Biochemist: The target is a CENP-V/GFA domain-containing protein from leotiomyceta, and the sequence shown may be only one domain of it. The binder is an 82-residue minibinder made of four helices.
Target sequence: MATTGSCSCGNIKWAFSGEPIVSCICHCNRCKRSNGSLCSLNLIVPAPSFRLPSGTPKAFTTQGGSGADATSHFCENCGSQLYITSSAAPGLVIIKSGTIDDVGLLEEKFKPTVEIHCDSKLGFVPNLTATSFAGQMPR
Starting binder sequence: GLEEFLEIMVEAAQNDEDAFDYMGIVLYGLAQRIEKLTPEERKLFRELIEIYLKFMEEHEDDDDETYEFMEFLKETIRRLEQ

Modelled complex:
């Protein structure tokens, strides 16, 4: 069974098989800028489970605070950001959850369970999950 | 799928310190679904946890979040051994 998503104009479609590794929220400032929003909702999936049935996103790469690259994959026609890859996350695809075709899954099966970079969370935003970390996960 | 990914991550973790940047959230996520893992996936997951714990012990920070996460991972290994 496959989970699917698409950009706003429909030109690009993504899919993944199986379940995501984790559904999470990131409050870091890169995510705020990239999304033009409070935070990012992410479905982290194994790259071998991920495919692009239709269309080819355009890529834009930035260097993060740690020096690791982050590459945004977006639709050049409508601007929708679909997923992130990173040299620091080999074998992962970080899907922007809001591009999922069935948004109801975000309320149930793929509801976020953890939030990170909460030191950067805007003060008017309440805790959105039961488990939070001040920065990235401990290492 | 997941087995193939875990093979990639174990290889990366043995050869590249930078591979650890996203490893923590992956380990957290997999720990929430241990019952759904195949025997081979459980074996690879345990191996990945052991590599990560060794890295954390060598670079140990003093804060409570680090200690709690290390304890979480040790408990996850105990769950995998059942």
């Amino acid at each position: 069974m496959a989970t699917t998503g698409s950009c706003s104009c429909g030109n690009i479609k993504w899919a993944f098989s199986g379940e995501p590794i984790v559904s999470c929220i990131c409050h870091c400032n890169r995510c705020k800028r990239s999304n033009g929003s409070l935070c990012s909702l992410n479905l982290i999936v194994p790259a071998p489970s991920f495919r692009l049935p239709s269309g080819t996103p355009k890529a834009f790469t930035t260097q993060g605070g740690s020096g690791a690259d982050a590459t945004s994959h977006f639709c050049e026609n409508c601007g929708s950001q679909l997923y992130i890859t990173s040299s620091a996350a080999p074998g992962l695809v970080i899907i922007k959850s809001g591009t999922i075709d069935d948004v109801g899954l975000l309320e149930e099966k793929f509801k976020p369970t953890v939030e990170i970079h909460c030191d950067s969370k805007l003060g008017f935003v309440p805790n959105l999950t039961a488990t939070s970390f001040a920065g990235q996960m401990p290492r | 799928g997941l087995e193939e990914f875990l093979e990639i991550m174990v290889e990366a973790a043995q050869n590249d310190e930078d591979a650890f940047d996203y490893m923590g959230i992956v380990l957290y996520g997999l720990a929430q679904r241990i019952e759904k893992l195949t025997p081979e996936e459980r074996k690879l997951f345990r191996e990945l946890i052991e590599i990560y714990l060794k890295f954390m012990e060598e670079h140990e920070d003093d804060d409570d979040e680090t200690y709690e996460f290390m304890e979480f991972l040790k408990e996850t290994i105990r769950r995998l051994e059942q």
What does the site look like?

Structural biologist: It is largely greasy. Strand residues Ile21, Val22, Cys24, Ile44, Pro46, Leu92 and Ile94 form its floor, and loops around Ala88-Gly91, Val114 and Thr131-Arg139 surround it. Charge is sparse: Glu19 on one side, Arg139 on another. In the starting design, binder helix 2 covers most of the floor, helix 1 lies near Pro46 and Leu92, and helices 3 and 4 meet the 133-139 loop. Every structure and every binding effect we discuss is computed; none has been measured.

Biochemist: The first step pairs Leu30→Tyr on helix 2 with Glu65→Met on helix 4. Is binding to the target enhanced by this variant?

Structural biologist: No, it is predicted to be greatly diminished, so the starting design remains the working design. Tyr30 still touches target Ile21, as Leu30 did. Met65 keeps Phe133 but loses the hydrogen bond that Glu65 makes to the backbone of Ala134, and binder Phe55 loses Arg139. Methionine cannot replace glutamate's polar contact, which probably contributes, though the two substitutions aren't separated.

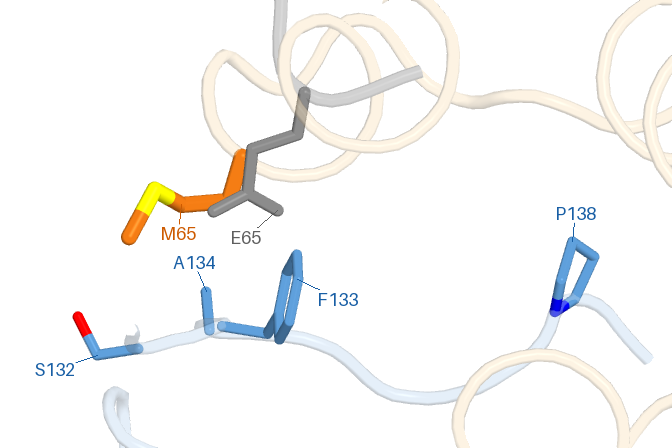
Close-up of Glu65→Met, with the old side chain in gray, the new one in orange and target residues Ser132, Phe133, Ala134 and Pro138 in blue. Throughout, dashed lines are the polar contacts of just the one model drawn; only those that persist from model to model count as bonds in the text.

Biochemist: Next come Gly24→Ile and Tyr28→Asn on helix 2, with Glu65→Thr on helix 4. What do they do to the binder's affinity for the target?

Structural biologist: They lower it, according to the prediction, and the working design stands. Ile24 gains target Met137, but Asn28 loses everything Tyr28 had: Val114, Thr131 with its hydrogen bond, and Met137. Thr65 also loses Phe133 and Ala134. The whole binder shifts, costing Asp21 its salt bridge to Arg139. Asparagine is probably too small and polar to stand in for tyrosine here, but the shift blurs any single cause.

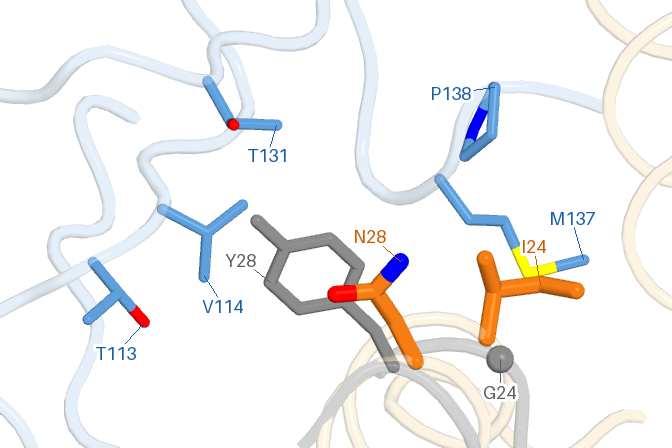
Close-up of Tyr28→Asn and Gly24→Ile, with target residues Thr113, Val114, Thr131, Met137 and Pro138.

Biochemist: So if I introduce Asp18→Ser and Asp21→Glu, both on helix 2, does binding go down?

Structural biologist: No, it is predicted to go up, clearly, and both substitutions enter the working design. Residue 18 sits at the edge near target Ala88 and makes only marginal contact either way. Glu21 keeps Ala88 but exchanges Asp21's salt bridge with Arg139 for a hydrogen bond to Ser66. Glutamate's longer side chain may help it reach Ser66, though the contacts don't show which substitution matters.

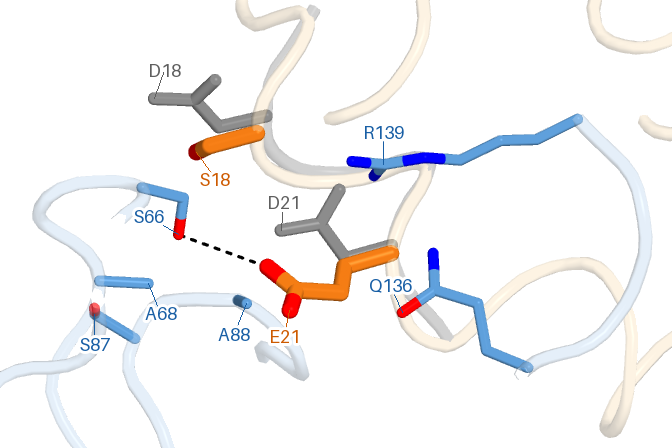
Close-up of Asp21→Glu and Asp18→Ser, with target residues Ser66, Ala68, Ser87, Ala88, Gln136 and Arg139.

Biochemist: On that background, Met9→His on helix 1 joins Val26→Ile on helix 2. Is the variant worth pursuing for binding?

Structural biologist: No, it is expected to bind worse, and the working design is unchanged. His9 swaps Met9's greasy contact with Pro90 for a hydrogen bond to that residue's backbone. Ile26 touches the same Ile21 and Leu92 as Val26. Binder Glu4 loses Pro48. Ile26's extra bulk may fit less well, but the contacts don't settle it.

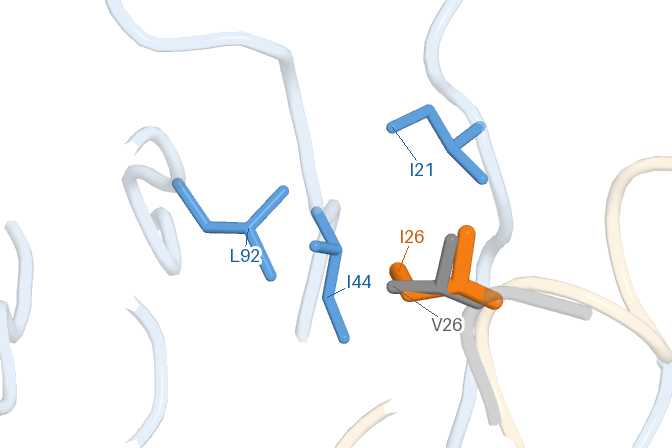
Close-up of Val26→Ile, with target residues Ile21, Ile44 and Leu92.

Biochemist: Then Glu7→Arg on helix 1, along with Ser18→Asp, which restores the original residue on helix 2. How does this variant stack up against the running best on binding?

Structural biologist: Roughly level, by prediction, so neither substitution is carried forward. Residue 7 has no steady target contact as glutamate or as arginine, and residue 18 only grazes Ala88 as serine or aspartate. With so little contact at either position, a small effect is unsurprising.

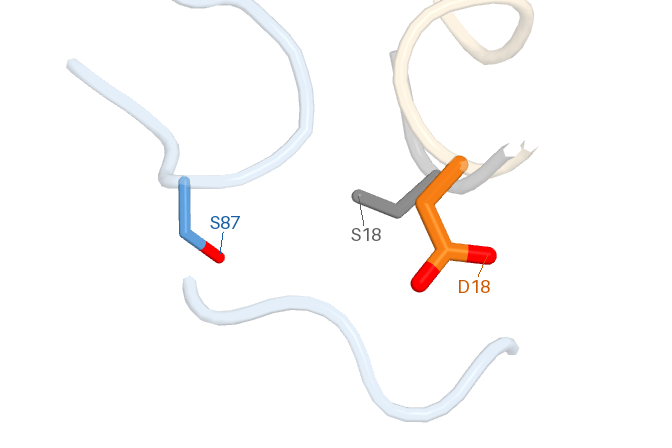
Close-up of Ser18→Asp, with target residue Ser87.

Biochemist: The following step has three substitutions: Ile25→Met and Lys36→Tyr on helix 2, and Tyr52→Trp on helix 3. Is binding enhanced?

Structural biologist: No, the prediction has it strongly diminished, and the working design holds. Met25 still covers the greasy patch of Cys24, Val114, Ile116 and Met137, and adds Val22. Tyr36 loses Lys36's salt bridge with target Glu19. Trp52 keeps Arg139 but moves its hydrogen bond from the backbone of Pro138 to that of Arg139, and Phe55 and Met56 lose loop contacts. Losing the lysine's positive charge opposite Glu19 is a likely cost, but not a proven sole cause.

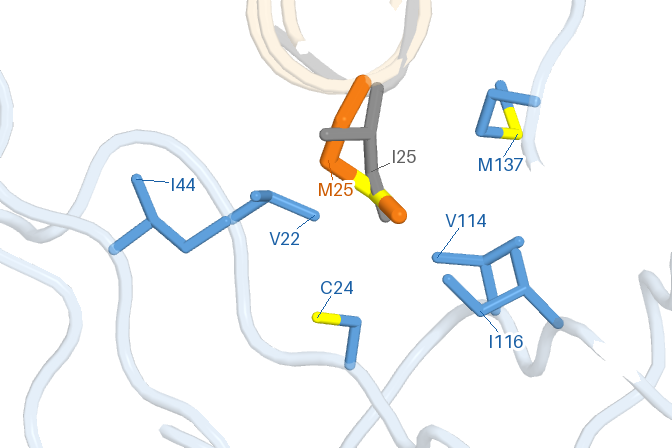
Close-up of Ile25→Met, with target residues Val22, Cys24, Ile44, Val114, Ile116 and Met137.

Biochemist: Now Phe5→Met on helix 1, Gln32→Arg on helix 2 and Phe55→Tyr on helix 3. What do they do to affinity?

Structural biologist: They raise it, the model predicts, by a clear margin, and all three enter the working design. Met5 keeps Phe5's contacts with Ile21, Pro46, Gly91 and Leu92. Arg32 gains Thr113, where Gln32 had no steady contact, and Tyr55 stays against Arg139. Nearby on helix 1, Ile8 gains Pro90 and Gly91, and Ala12 gains Pro90. Flexible methionine perhaps lets helix 1 settle closer, but the three substitutions share the credit.

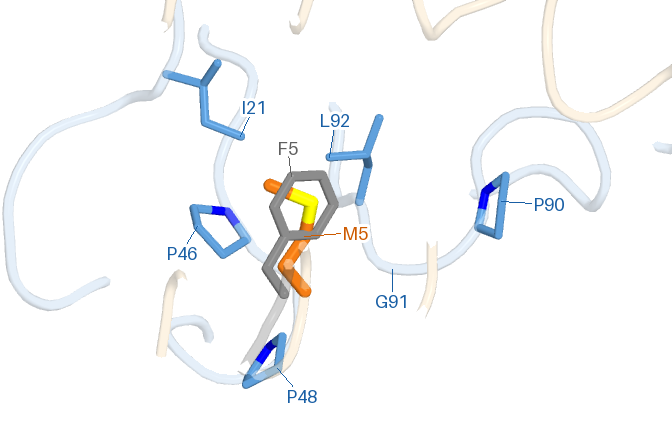
Close-up of Phe5→Met, with target residues Ile21, Pro46, Pro48, Pro90, Gly91 and Leu92.

Biochemist: So if I introduce Glu4→Ile and Met9→Leu on helix 1, plus Phe69→Ile on helix 4, does binding go down?

Structural biologist: Yes, it is predicted to drop sharply, and the working design stays put. Ile4 still meets Pro48, Leu9 gains Ala89, Gly91 and Leu92, and Ile69 still meets Met137 and Pro138. The losses are on helix 2: Ala19 leaves Pro90, Glu21 leaves Ala88 and Ile25 leaves Met137. More greasy contact on helix 1 evidently doesn't compensate in the model, and the contacts don't single out a culprit.

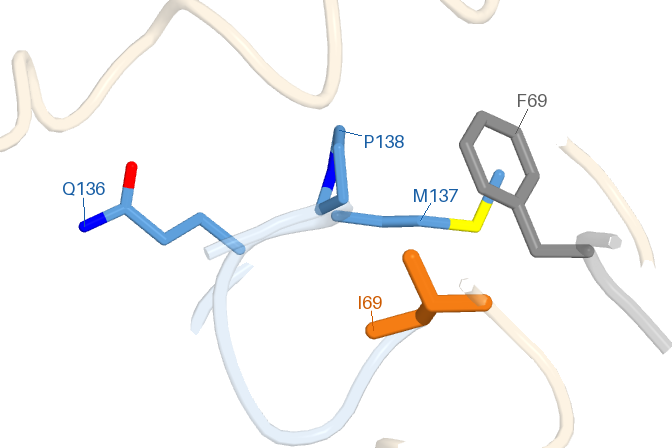
Close-up of Phe69→Ile, with target residues Gln136, Met137 and Pro138.

Biochemist: Consider Tyr28→Trp on helix 2 with His59→Gln on helix 3. Is the variant worth pursuing for binding?

Structural biologist: No, it is predicted to bind worse, so Tyr28 and His59 remain. Trp28 keeps Val114, Thr131 and Met137 and adds Val22 and Thr113, but the hydrogen bond to Thr131 disappears. Residue 59 has no steady target contact before or after. A larger aromatic surface apparently doesn't make up for the lost polar contact.

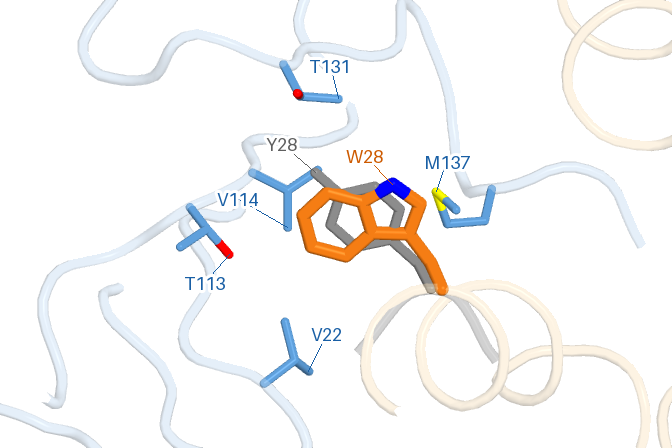
Close-up of Tyr28→Trp, in the variant that also carries His59→Gln, with target residues Val22, Thr113, Val114, Thr131 and Met137.

Biochemist: Tyr28→Trp returns, this time with Tyr22→Asp, also on helix 2. How does it compare with the running best on binding?

Structural biologist: Far behind it, by prediction, and the working design is kept. Asp22 holds on to Ala88 and Ala89 and gains a hydrogen bond to Gln136, but gives up Tyr22's contact with Ile94. Trp28 again lacks the hydrogen bond to Thr131, and this time loses Met137 too. On helix 3, Tyr52 and Met56 lose Arg139. A small charged residue is probably a poor substitute for an aromatic one beside Ile94.

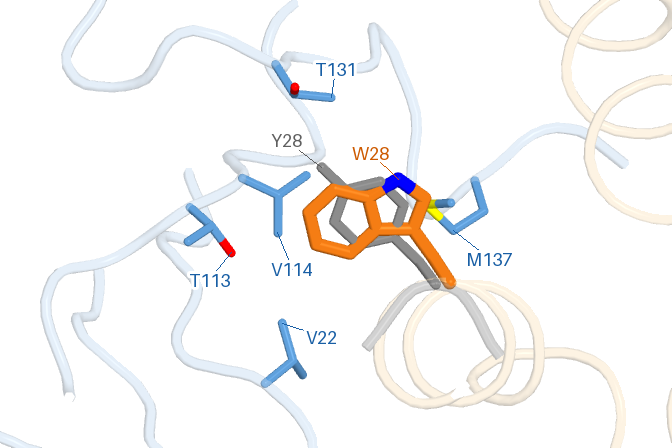
Close-up of Tyr28→Trp, in the variant that also carries Tyr22→Asp, with target residues Val22, Thr113, Val114, Thr131 and Met137.

Biochemist: Next, Tyr22→Phe and Val26→Tyr on helix 2, with Phe69→His on helix 4. Is binding to the target enhanced?

Structural biologist: No, it is predicted to be severely diminished, and nothing is carried forward. Phe22 keeps Ala88 and gains Gln136, but loses Ala89 and Ile94. Tyr26 gives up Ile21 for Ile44 and Ala89 while keeping Leu92. His69 retains Met137 and Pro138. Tyr28 loses Thr131, and Arg32 loses Thr113. Tyrosine is much bulkier than valine, so crowding at position 26 is a reasonable suspicion.

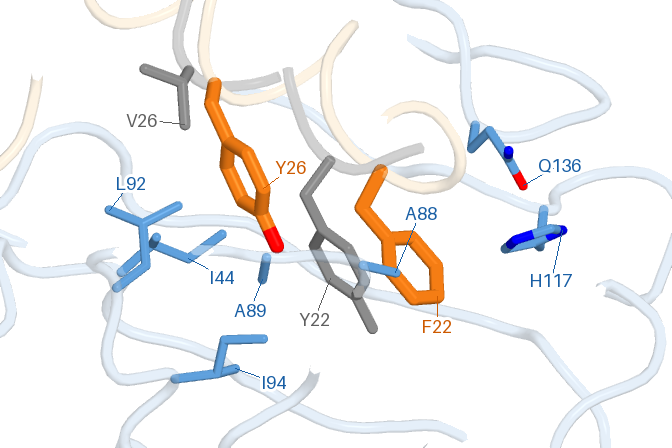
Close-up of Tyr22→Phe and Val26→Tyr, with target residues Ile44, Ala88, Ala89, Leu92, Ile94, His117 and Gln136.

Biochemist: What do Glu21→Asp and Arg32→Gln, two reversions on helix 2, do to the binder's affinity for the target?

Structural biologist: Nothing meaningful; predicted affinity holds steady, and the working design keeps Glu21 and Arg32. Asp21 still touches Ala88 and regains the salt bridge with Arg139. Gln32 loses Thr113. The gain and the loss may offset each other, but the pair can't show that.

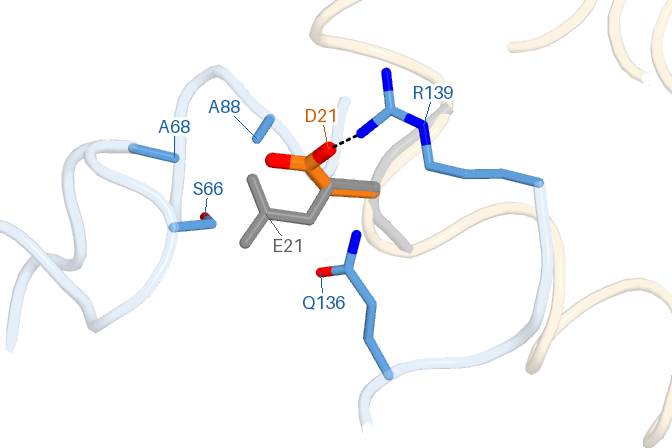
Close-up of Glu21→Asp, with target residues Ser66, Ala68, Ala88, Gln136 and Arg139.

Biochemist: So if I introduce Ala19→Glu on helix 2 and Glu65→Arg on helix 4, does binding go down?

Structural biologist: Yes, a large drop is predicted, and the working design is unchanged. Glu19 trades Ala19's contact with Pro90 for one with Ala88. Arg65 touches Ala134 but loses both Phe133 and Glu65's hydrogen bond to the Ala134 backbone. Met56 also loses Arg139. Reversing the charge at position 65 likely removes a favorable polar partner, though Ala19→Glu may share the blame.

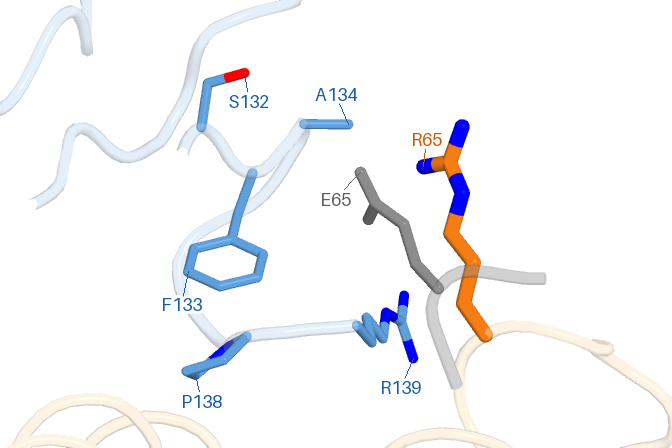
Close-up of Glu65→Arg, with target residues Ser132, Phe133, Ala134, Pro138 and Arg139.

Biochemist: Three more on helix 2: Glu17→Asp, Ser18→Lys and Glu21→Leu. Is this variant worth pursuing for binding?

Structural biologist: No, it is predicted to bind worse, and the working design stays. Residue 17 has no steady contact either way, and Lys18 only skims Ser66, Gly67, Ala68 and Ala88. Leu21 keeps Ala88, adds Arg139 and makes a hydrogen bond to Gln136 through its own backbone. Meanwhile Tyr22 loses Ile94 and Tyr28 loses Met137. Those central losses may outweigh the gains at the edge.

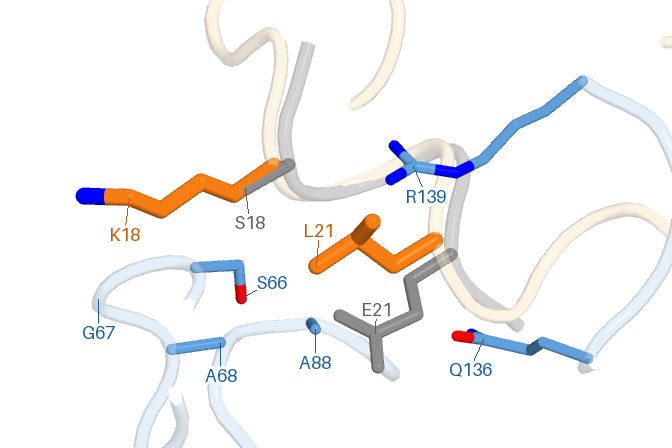
Close-up of Glu21→Leu and Ser18→Lys, with target residues Ser66, Gly67, Ala68, Ala88, Gln136 and Arg139.

Biochemist: Glu21→Gln, Ile25→Met and Leu30→Tyr, all on helix 2: how do they stack up against the running best?

Structural biologist: Far behind, in the prediction, so none is adopted. Gln21 still touches Ala88, and Tyr30 still touches Ile21. Met25 keeps Val22, Cys24 and Met137 but exchanges Val114 for Ile44 and Ile116. Contacts are mostly preserved, so they don't explain the size of the loss.

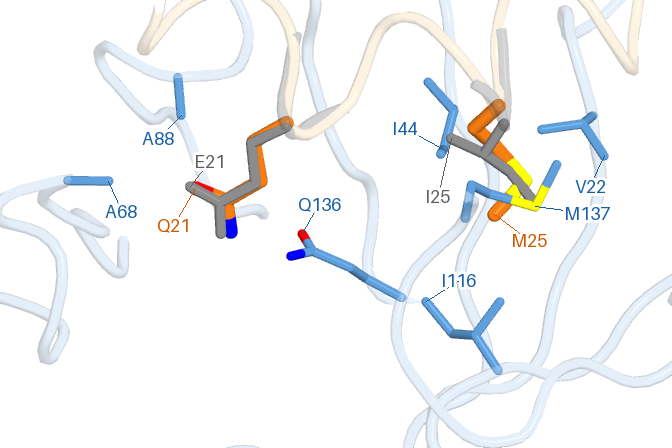
Close-up of Ile25→Met and Glu21→Gln, with target residues Val22, Ile44, Ala68, Ala88, Ile116, Gln136 and Met137.

Biochemist: Gly1→Asp at the start of the chain goes with Gly29→Ala on helix 2. Is binding enhanced?

Structural biologist: No, it is predicted to be diminished, and both glycines stay. Residue 1 remains a marginal neighbor of Pro46, Pro48 and Ser49. Ala29 presses more firmly on Ile21 and Val22 than Gly29 did, yet Ala19 loses Pro90 and Tyr22 loses Ala88 and Ala89. Even a methyl group may take up room that helix 2 needs.

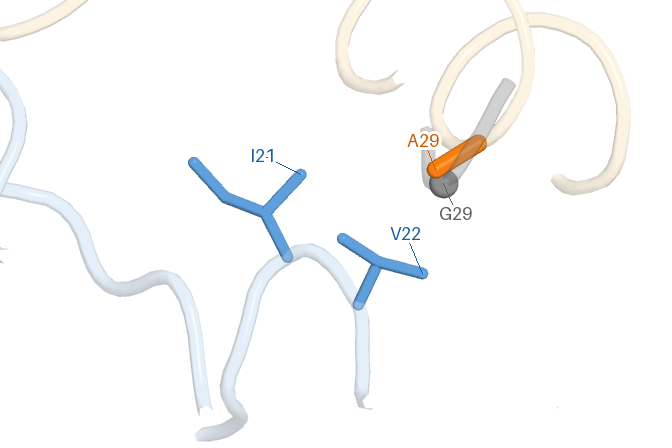
Close-up of Gly29→Ala, with target residues Ile21 and Val22.

Biochemist: What do Ile8→Asp on helix 1 and Ile25→Phe on helix 2 do to affinity?

Structural biologist: They lower it, by prediction, and the working design is retained. Asp8 loses Ile8's contacts with Pro90 and Gly91. Phe25 keeps Cys24, Val114 and Met137 and reaches Ile44 and Ile116, but drops Val22. A charged aspartate suits the greasy Pro90 region poorly, which probably accounts for part of the loss.

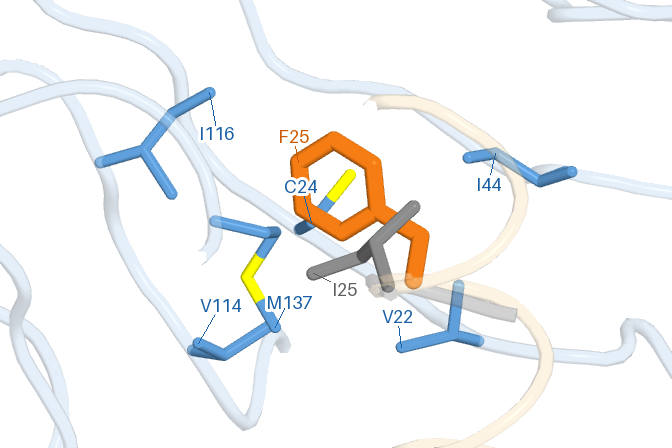
Close-up of Ile25→Phe, with target residues Val22, Cys24, Ile44, Val114, Ile116 and Met137.

Biochemist: Where does that leave the working design?

Structural biologist: It is the best of the series, predicted to bind far better than the start. It carries Phe5→Met, Asp18→Ser, Asp21→Glu, Gln32→Arg and Phe55→Tyr.
Final binder sequence: GLEEMLEIMVEAAQNDESAFEYMGIVLYGLARRIEKLTPEERKLFRELIEIYLKYMEEHEDDDDETYEFMEFLKETIRRLEQ

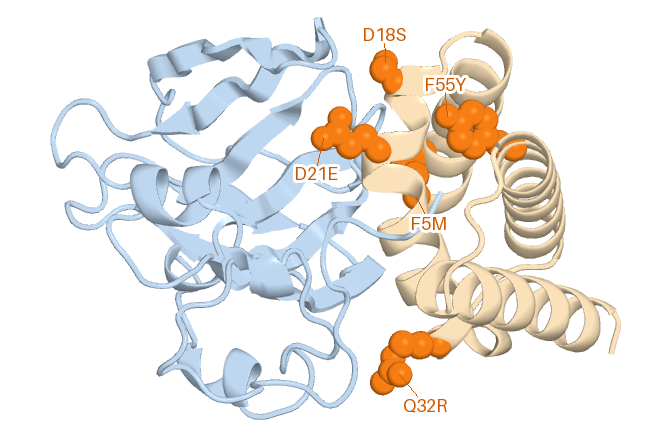
The whole final complex, with the target in pale blue, the binder in pale orange and the side chains that differ from the start as orange spheres.

Biochemist: So what does this target want from a binder?

Structural biologist: The predictions favor a snug, greasy helix 2 with a few well-placed polar groups. Ile25 and Val26 cover the strand floor, and every replacement tried there, larger or more flexible, comes in a losing combination. Tyr22 and Tyr28 favor an aromatic ring with a hydroxyl: Tyr28 also bonds to Thr131, and neither asparagine nor tryptophan preserves that. Leu30 and Gly29 are best left alone.

On helix 1, the predictions favor nonpolar side chains: methionine at position 5 and isoleucine at position 8, near Pro90 and Gly91. At the far loop, they favor Glu65, whose hydrogen bond to the Ala134 backbone is lost in all three replacements, and Phe69 against Met137 and Pro138. Lys36 has a sensible charge partner in Glu19.

The edge is more forgiving. Serine and aspartate look interchangeable at position 18, and position 21 seems to tolerate glutamate or aspartate, while its leucine and glutamine variants fare worse in company. The advice, then, is to avoid charge against the greasy floor, extra bulk under helix 2, and trading a polar contact for mere surface. Since every step combines substitutions, these remain leads to test singly, not settled rules.